Antibody Fv designs against a ribosomal protein eL8/eL30/eS12/Gadd45 domain-containing protein from Acholeplasmataceae

Target sequence: MEKTSALQVLGLANRANELVLGYDPVLSSIQKNKVKLVLIASDASSKTKDTFSKKCFFYKIEMLVVFTSSELSQALGRKTKIVGIKDQGFGELIKKRIEVK

Starting Fv, with heavy chain (HC) and light chain (LC) each numbered sequentially: VH: QVQLQETGGGLVQPGGSMKISCVTSGFTSIPQDMSWVRQSPGKGLEWVAEITKTPPDTTTYYAPSVKGRFTVSRDDSQNMVYLQMNNLRAEDTGIYYCAQEEEDQEVFEYWGQGTTVTVSS VL: DIVLTQTPLTLPVSPGQRATISCRASQSLIYQGFNYLNWYQQKPGQPPKLLVHAASKLHSGVPARFSGSGSGTDFTLTIHPVEPEDFATYYCQQSVQIPYTFGGGTKLEIK

All structures and outcomes here were predicted by computer, and none was checked experimentally.

1. The HC D33S/LC K57R mutant was a weaker predicted binder than the starting design. HC Asp33 in CDR-H1 had formed a salt bridge with target Lys81, and LC Lys57 in CDR-L2 another with target Asp24. The mutant had no reliable pose. Serine gives up the charge whereas arginine keeps it, which made D33S the likelier culprit, though the swaps were not separated.

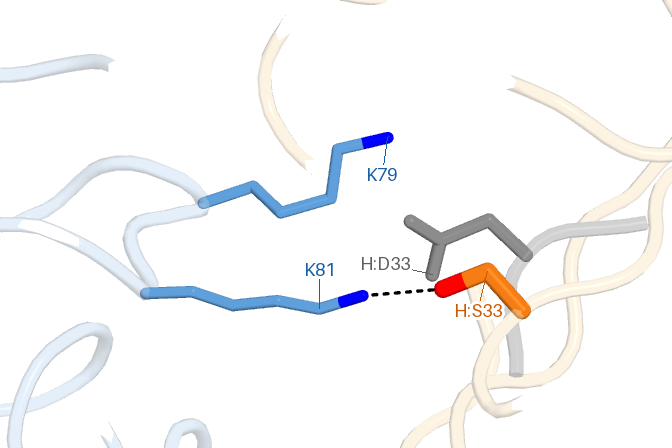
HC D33S near target Lys79 and Lys81, with the old side chain gray, the new one orange and target residues blue. The close-ups each come from a single predicted structure, whose polar contacts are dashed; the text follows the consensus of the predictions, so the two can differ.

2. LC H53Y was an essentially neutral swap for predicted binding. The framework histidine had hydrogen-bonded to target Asp24, while tyrosine made no consistent contact. That hydrogen bond apparently contributed little, and the starting design stayed.

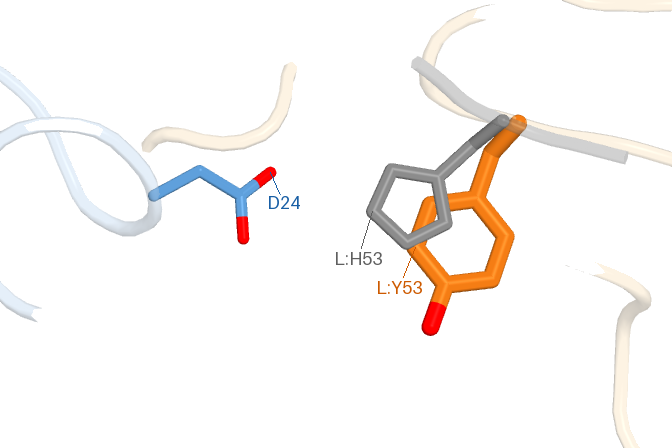
LC H53Y beside target Asp24.

3. The outcome of HC D104W/LC Y31L was a loss of predicted binding. HC Asp104 in CDR-H3 had nestled against target Gly22, Tyr23, Thr80, Lys81 and Ile82, hydrogen-bonding to Thr80 and the backbone of the last two. LC Tyr31 in CDR-L1 had rested on target Arg78. The mutant could not be placed with confidence. Tryptophan cannot accept those hydrogen bonds, but the leucine may also have contributed.

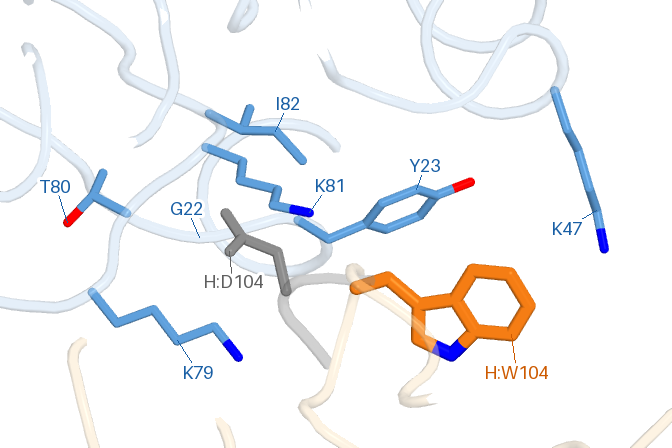
HC D104W among target Gly22, Tyr23, Thr80, Lys81 and Ile82.

4. Compared with the best design so far, HC D104L/LC F34R showed a large drop in predicted affinity. Besides removing the HC Asp104 carboxylate, it put a charge where LC Phe34 of CDR-L1 had covered target Asp24, Pro25 and Ser28. No dependable pose emerged. Leucine in a polar niche and arginine against a proline were both plausible causes.

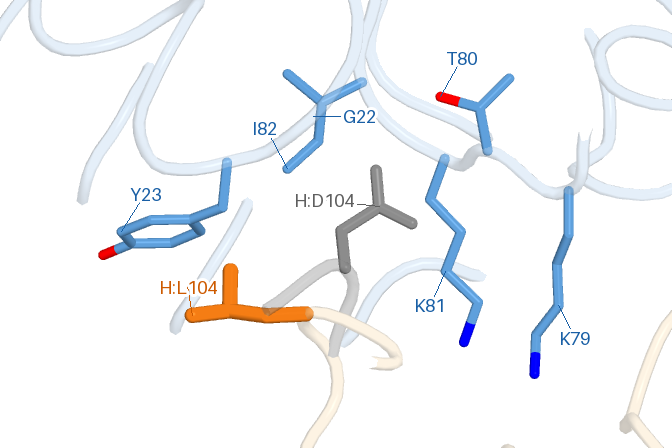
HC D104L with target Gly22, Tyr23, Thr80, Lys81 and Ile82.

5. The HC D57E swap left predicted affinity about where it was. Asp57 in CDR-H2 had only grazed target Ser70, and the longer glutamate reached it with a hydrogen bond. Such a peripheral bond probably gains little over one to water, and the swap was not kept.

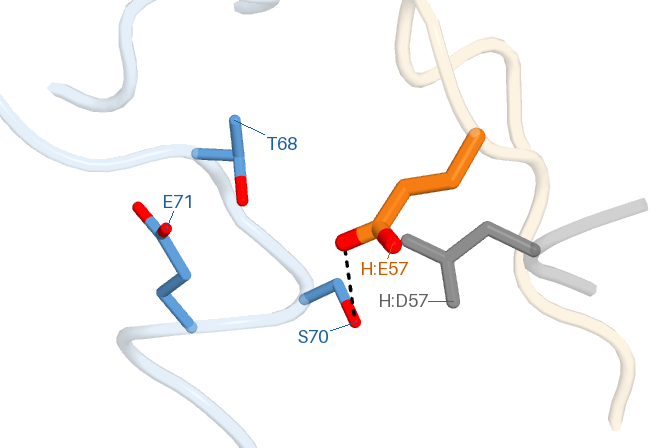
HC D57E near target Thr68, Ser70 and Glu71.

6. Once HC Q32I was made, the modelled interaction was largely preserved. The CDR-H1 glutamine had brushed target Asp43 and Lys81, whereas isoleucine packed against Lys81. The added packing brought no evident benefit, so glutamine stayed.

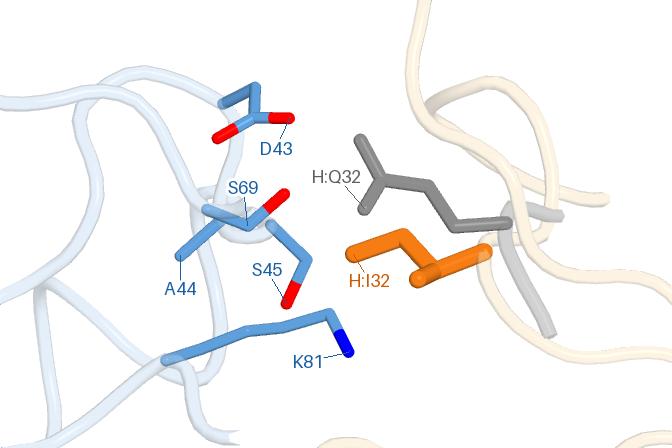
HC Q32I near target Asp43 and Lys81.

7. The LC Y31F mutant was predicted to bind much like the best design so far. Phenylalanine kept the tyrosine's contact with target Arg78 and also met Leu21. The hydroxyl seemed dispensable, but with no gain the swap was set aside.

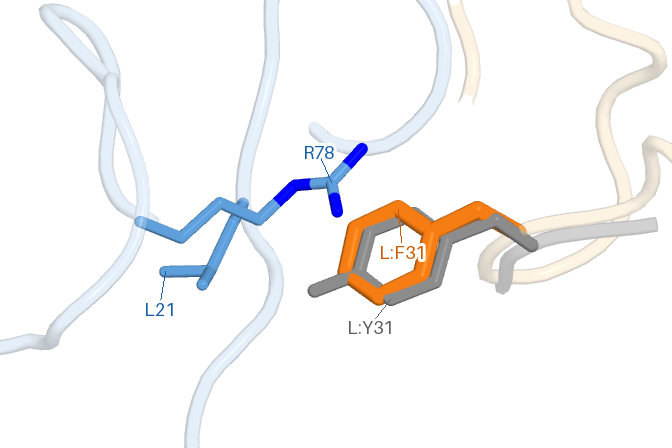
LC Y31F beside target Leu21 and Arg78.

8. HC D33Y was a severe downgrade to predicted binding. It replaced the acid paired with target Lys81 by a bulky neutral ring, and the pose became uncertain. This single swap showed that the position mattered, probably for its charge and perhaps also its small size.

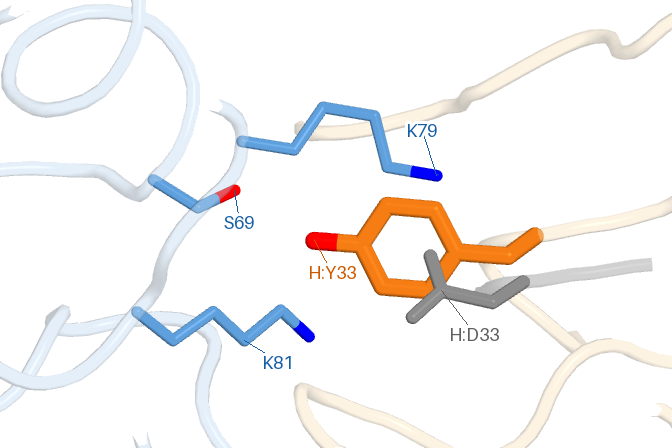
HC D33Y near target Ser69, Lys79 and Lys81.

9. The result of LC Y36G was weaker predicted binding, with no trustworthy pose. This CDR-L1 tyrosine had hardly touched target Pro25, so direct contacts did not explain the loss. The ring may have supported its own loop, which glycine would loosen.

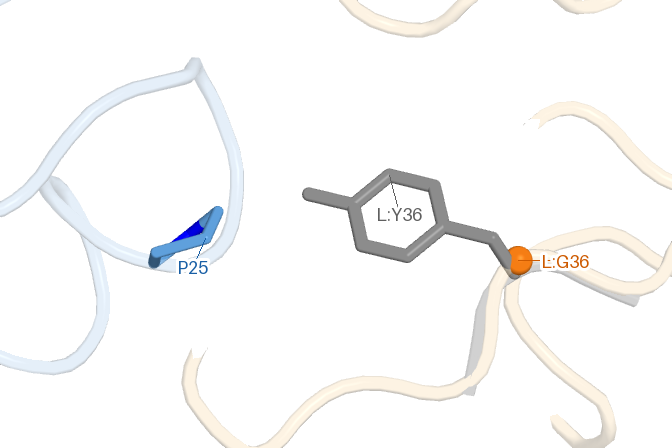
LC Y36G beside target Pro25.

10. Relative to the best design so far, LC Q32I lost predicted affinity. The CDR-L1 glutamine had hydrogen-bonded to the backbone of target Leu19 and Leu21 while packing on Val20 and Pro25. The mutant's placement was unreliable. Isoleucine has no polar group to offer the edge of that strand, which probably accounted for the loss.

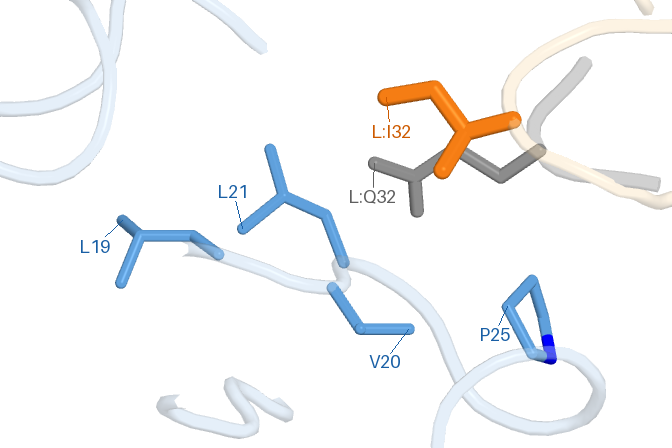
LC Q32I laid onto the earlier design's pose, with target Leu19, Val20, Leu21 and Pro25.

11. The HC D33S/LC Q32N pair decreased predicted affinity and left the pose in doubt. Serine again removed the charge facing target Lys81. Asparagine kept the amide but, one carbon shorter, may have failed to reach the backbone of target Leu19 and Leu21. Either swap could have been responsible.

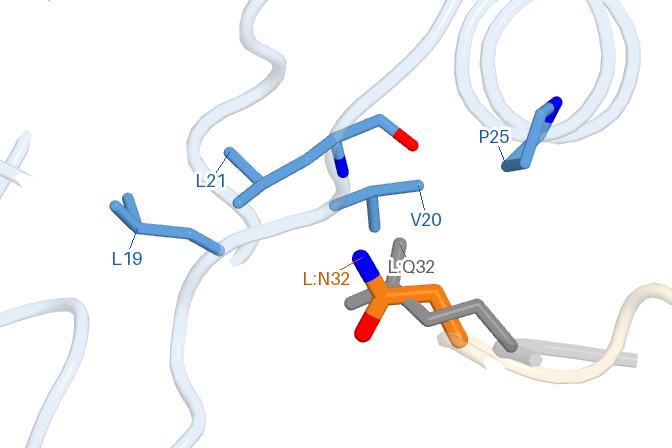
LC Q32N with target Leu19, Val20, Leu21 and Pro25.

12. With LC H53R in place, the modelled interaction was strengthened. The histidine's hydrogen bond to target Asp24 became a salt bridge, probably helped by arginine's reach and full charge. The gain came even though HC Glu103 lost its hydrogen bond to target Thr48 and its packing on Lys81, and HC Asp104 its packing on Thr80. This became the best design so far.

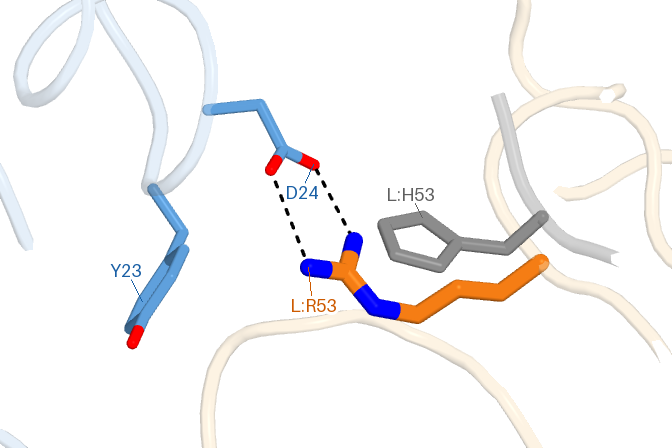
LC H53R near target Tyr23 and Asp24.

13. The LC F34M mutant was a weaker predicted binder than the best design so far. Methionine still lay against target Asp24 and Pro25 but lost Ser28. A flat, rigid ring seemed to cover this helix surface better than a flexible chain.

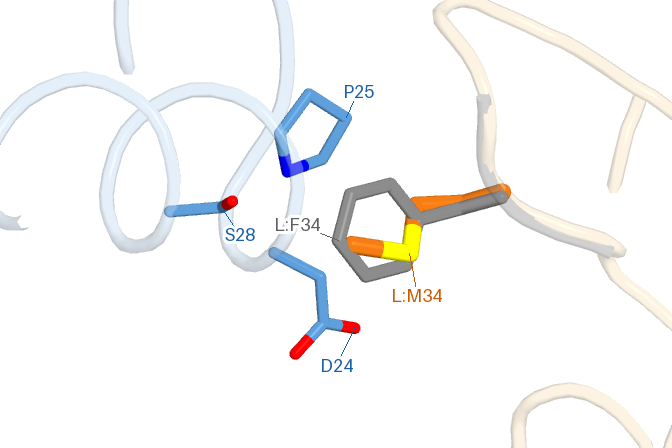
LC F34M against target Asp24, Pro25 and Ser28.

14. LC R53K was a step down in predicted binding. Lysine held no steady target contact where arginine had bridged to target Asp24. LC Lys57 picked up a salt bridge to that aspartate and HC Glu50 packed on target Lys79, but these did not compensate. Charge alone appeared insufficient at LC position 53, where arginine's longer, forked side chain probably mattered.

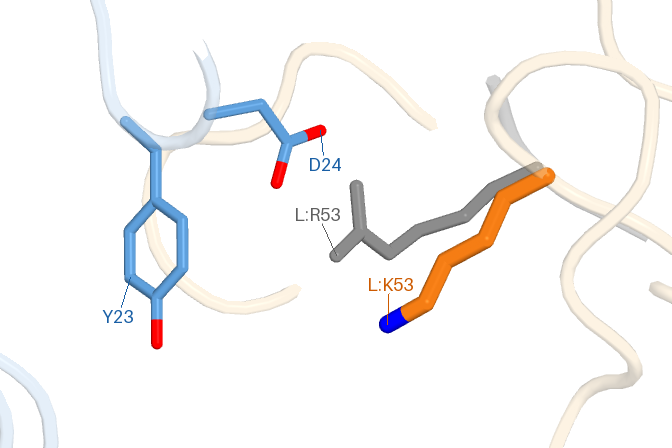
LC R53K near target Tyr23 and Asp24.

15. The outcome of HC E106F was a gain in predicted binding. The CDR-H3 glutamate by now only skimmed target Lys79, whereas phenylalanine packed against it. HC Glu103 recovered its contacts with target Thr48 and Lys81, and HC Asp104 gained packing on Gly22, though HC Asp33 lost a salt bridge to Lys79. With other acids nearby, a ring along the lysine's hydrocarbon stem was probably worth more than another charge. The swap was carried forward.

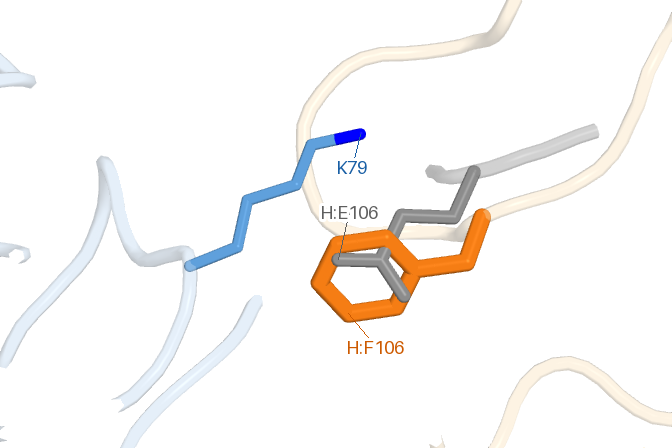
HC E106F beside target Lys79.

16. Against the best design so far, HC D57T/LC F34R showed a steep fall in predicted affinity, with no convincing pose. In this background HC Asp57 had packed against and hydrogen-bonded to target Thr68, and LC Phe34 still covered Asp24, Pro25 and Ser28. Both mutants containing F34R fared very poorly, which cast suspicion on it, but it was never tried alone.

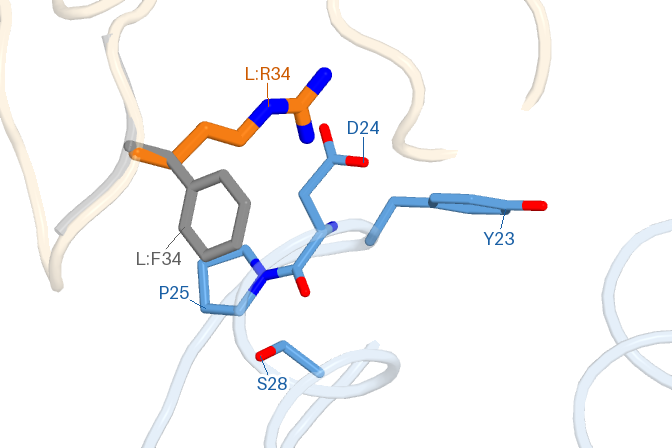
LC F34R laid onto the earlier design's pose, with target Asp24, Pro25 and Ser28.

17. Together, LC Y31F/V96N increased predicted affinity. Phe31 packed on target Leu21 and Arg78, as the tyrosine by then also did. In CDR-L3, Val96 had bonded to Arg78 through its backbone, and asparagine offered a side-chain hydrogen bond. Y31F had been neutral in an earlier background, hinting that the amide helped, though V96N was not isolated. Both swaps were kept.

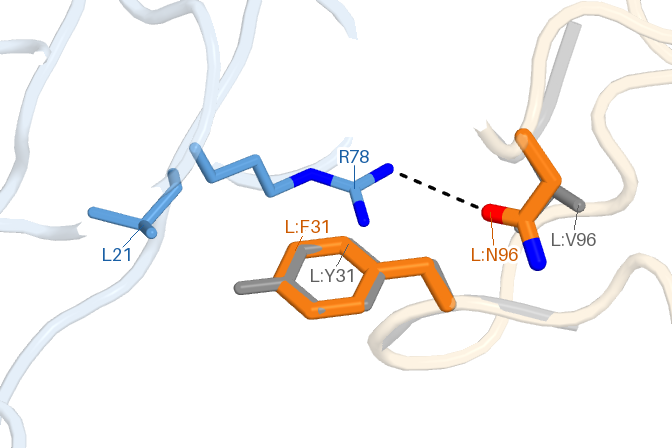
LC Y31F/V96N with target Leu21 and Arg78.

18. After LC Y100R, the modelled interaction remained about as strong as in the best design so far. The CDR-L3 tyrosine's hydrogen bond to target Lys79 gave way to a positive charge close to that lysine. HC Asp33 regained its salt bridge to Lys79, which may have offset the repulsion. Tyrosine was retained.

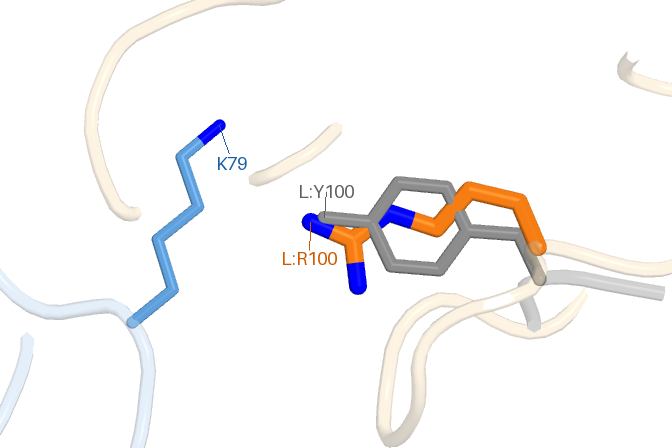
LC Y100R beside target Lys79.

The best design overall was mutant 17, carrying HC E106F and LC Y31F/H53R/V96N. It had a confidently modelled interface and was predicted to bind far better than the starting design.

Final sequences: VH: QVQLQETGGGLVQPGGSMKISCVTSGFTSIPQDMSWVRQSPGKGLEWVAEITKTPPDTTTYYAPSVKGRFTVSRDDSQNMVYLQMNNLRAEDTGIYYCAQEEEDQFVFEYWGQGTTVTVSS VL: DIVLTQTPLTLPVSPGQRATISCRASQSLIFQGFNYLNWYQQKPGQPPKLLVRAASKLHSGVPARFSGSGSGTDFTLTIHPVEPEDFATYYCQQSNQIPYTFGGGTKLEIK

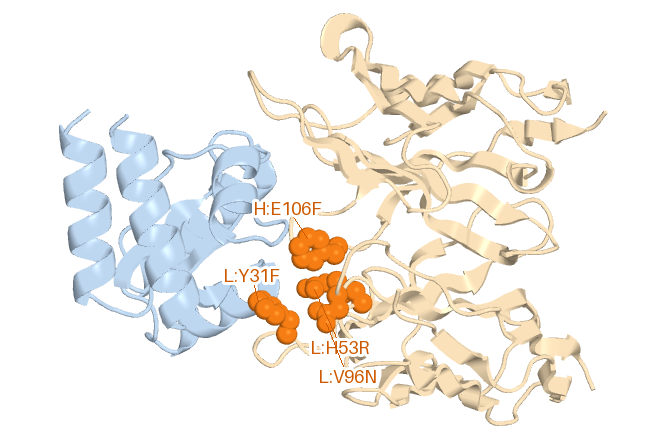
The final complex, with the target pale blue, the binder pale orange and side chains that differ from the start as orange spheres.

The predictions favored meeting the target's lysines with acids: HC Asp33 and Glu103 at Lys81, Glu50 and Glu101 at Lys79, and Glu102 at Lys47, although only Asp33 among these was varied. HC Asp104 supplied a compact hydrogen-bonding group for the backbone of target Lys81 and Ile82. The target's basic loop also welcomed rings, with HC Phe106 on Lys79 and LC Phe31 on Arg78, and probably the amide of LC Asn96. Around target Leu19 to Ser28, the preference was for glutamine at LC 32, phenylalanine at LC 34 and arginine at LC 53 to engage Asp24.

The predictions argued against removing the acid at HC 33, shortening LC Gln32 or making it nonpolar, stripping the rings from LC 34 or 36, and substituting lysine for LC Arg53. Hydrophobic residues at HC 104 also looked unfavorable, though they appeared only in double mutants. Extra contacts from HC 32 and 57 brought no predicted gain.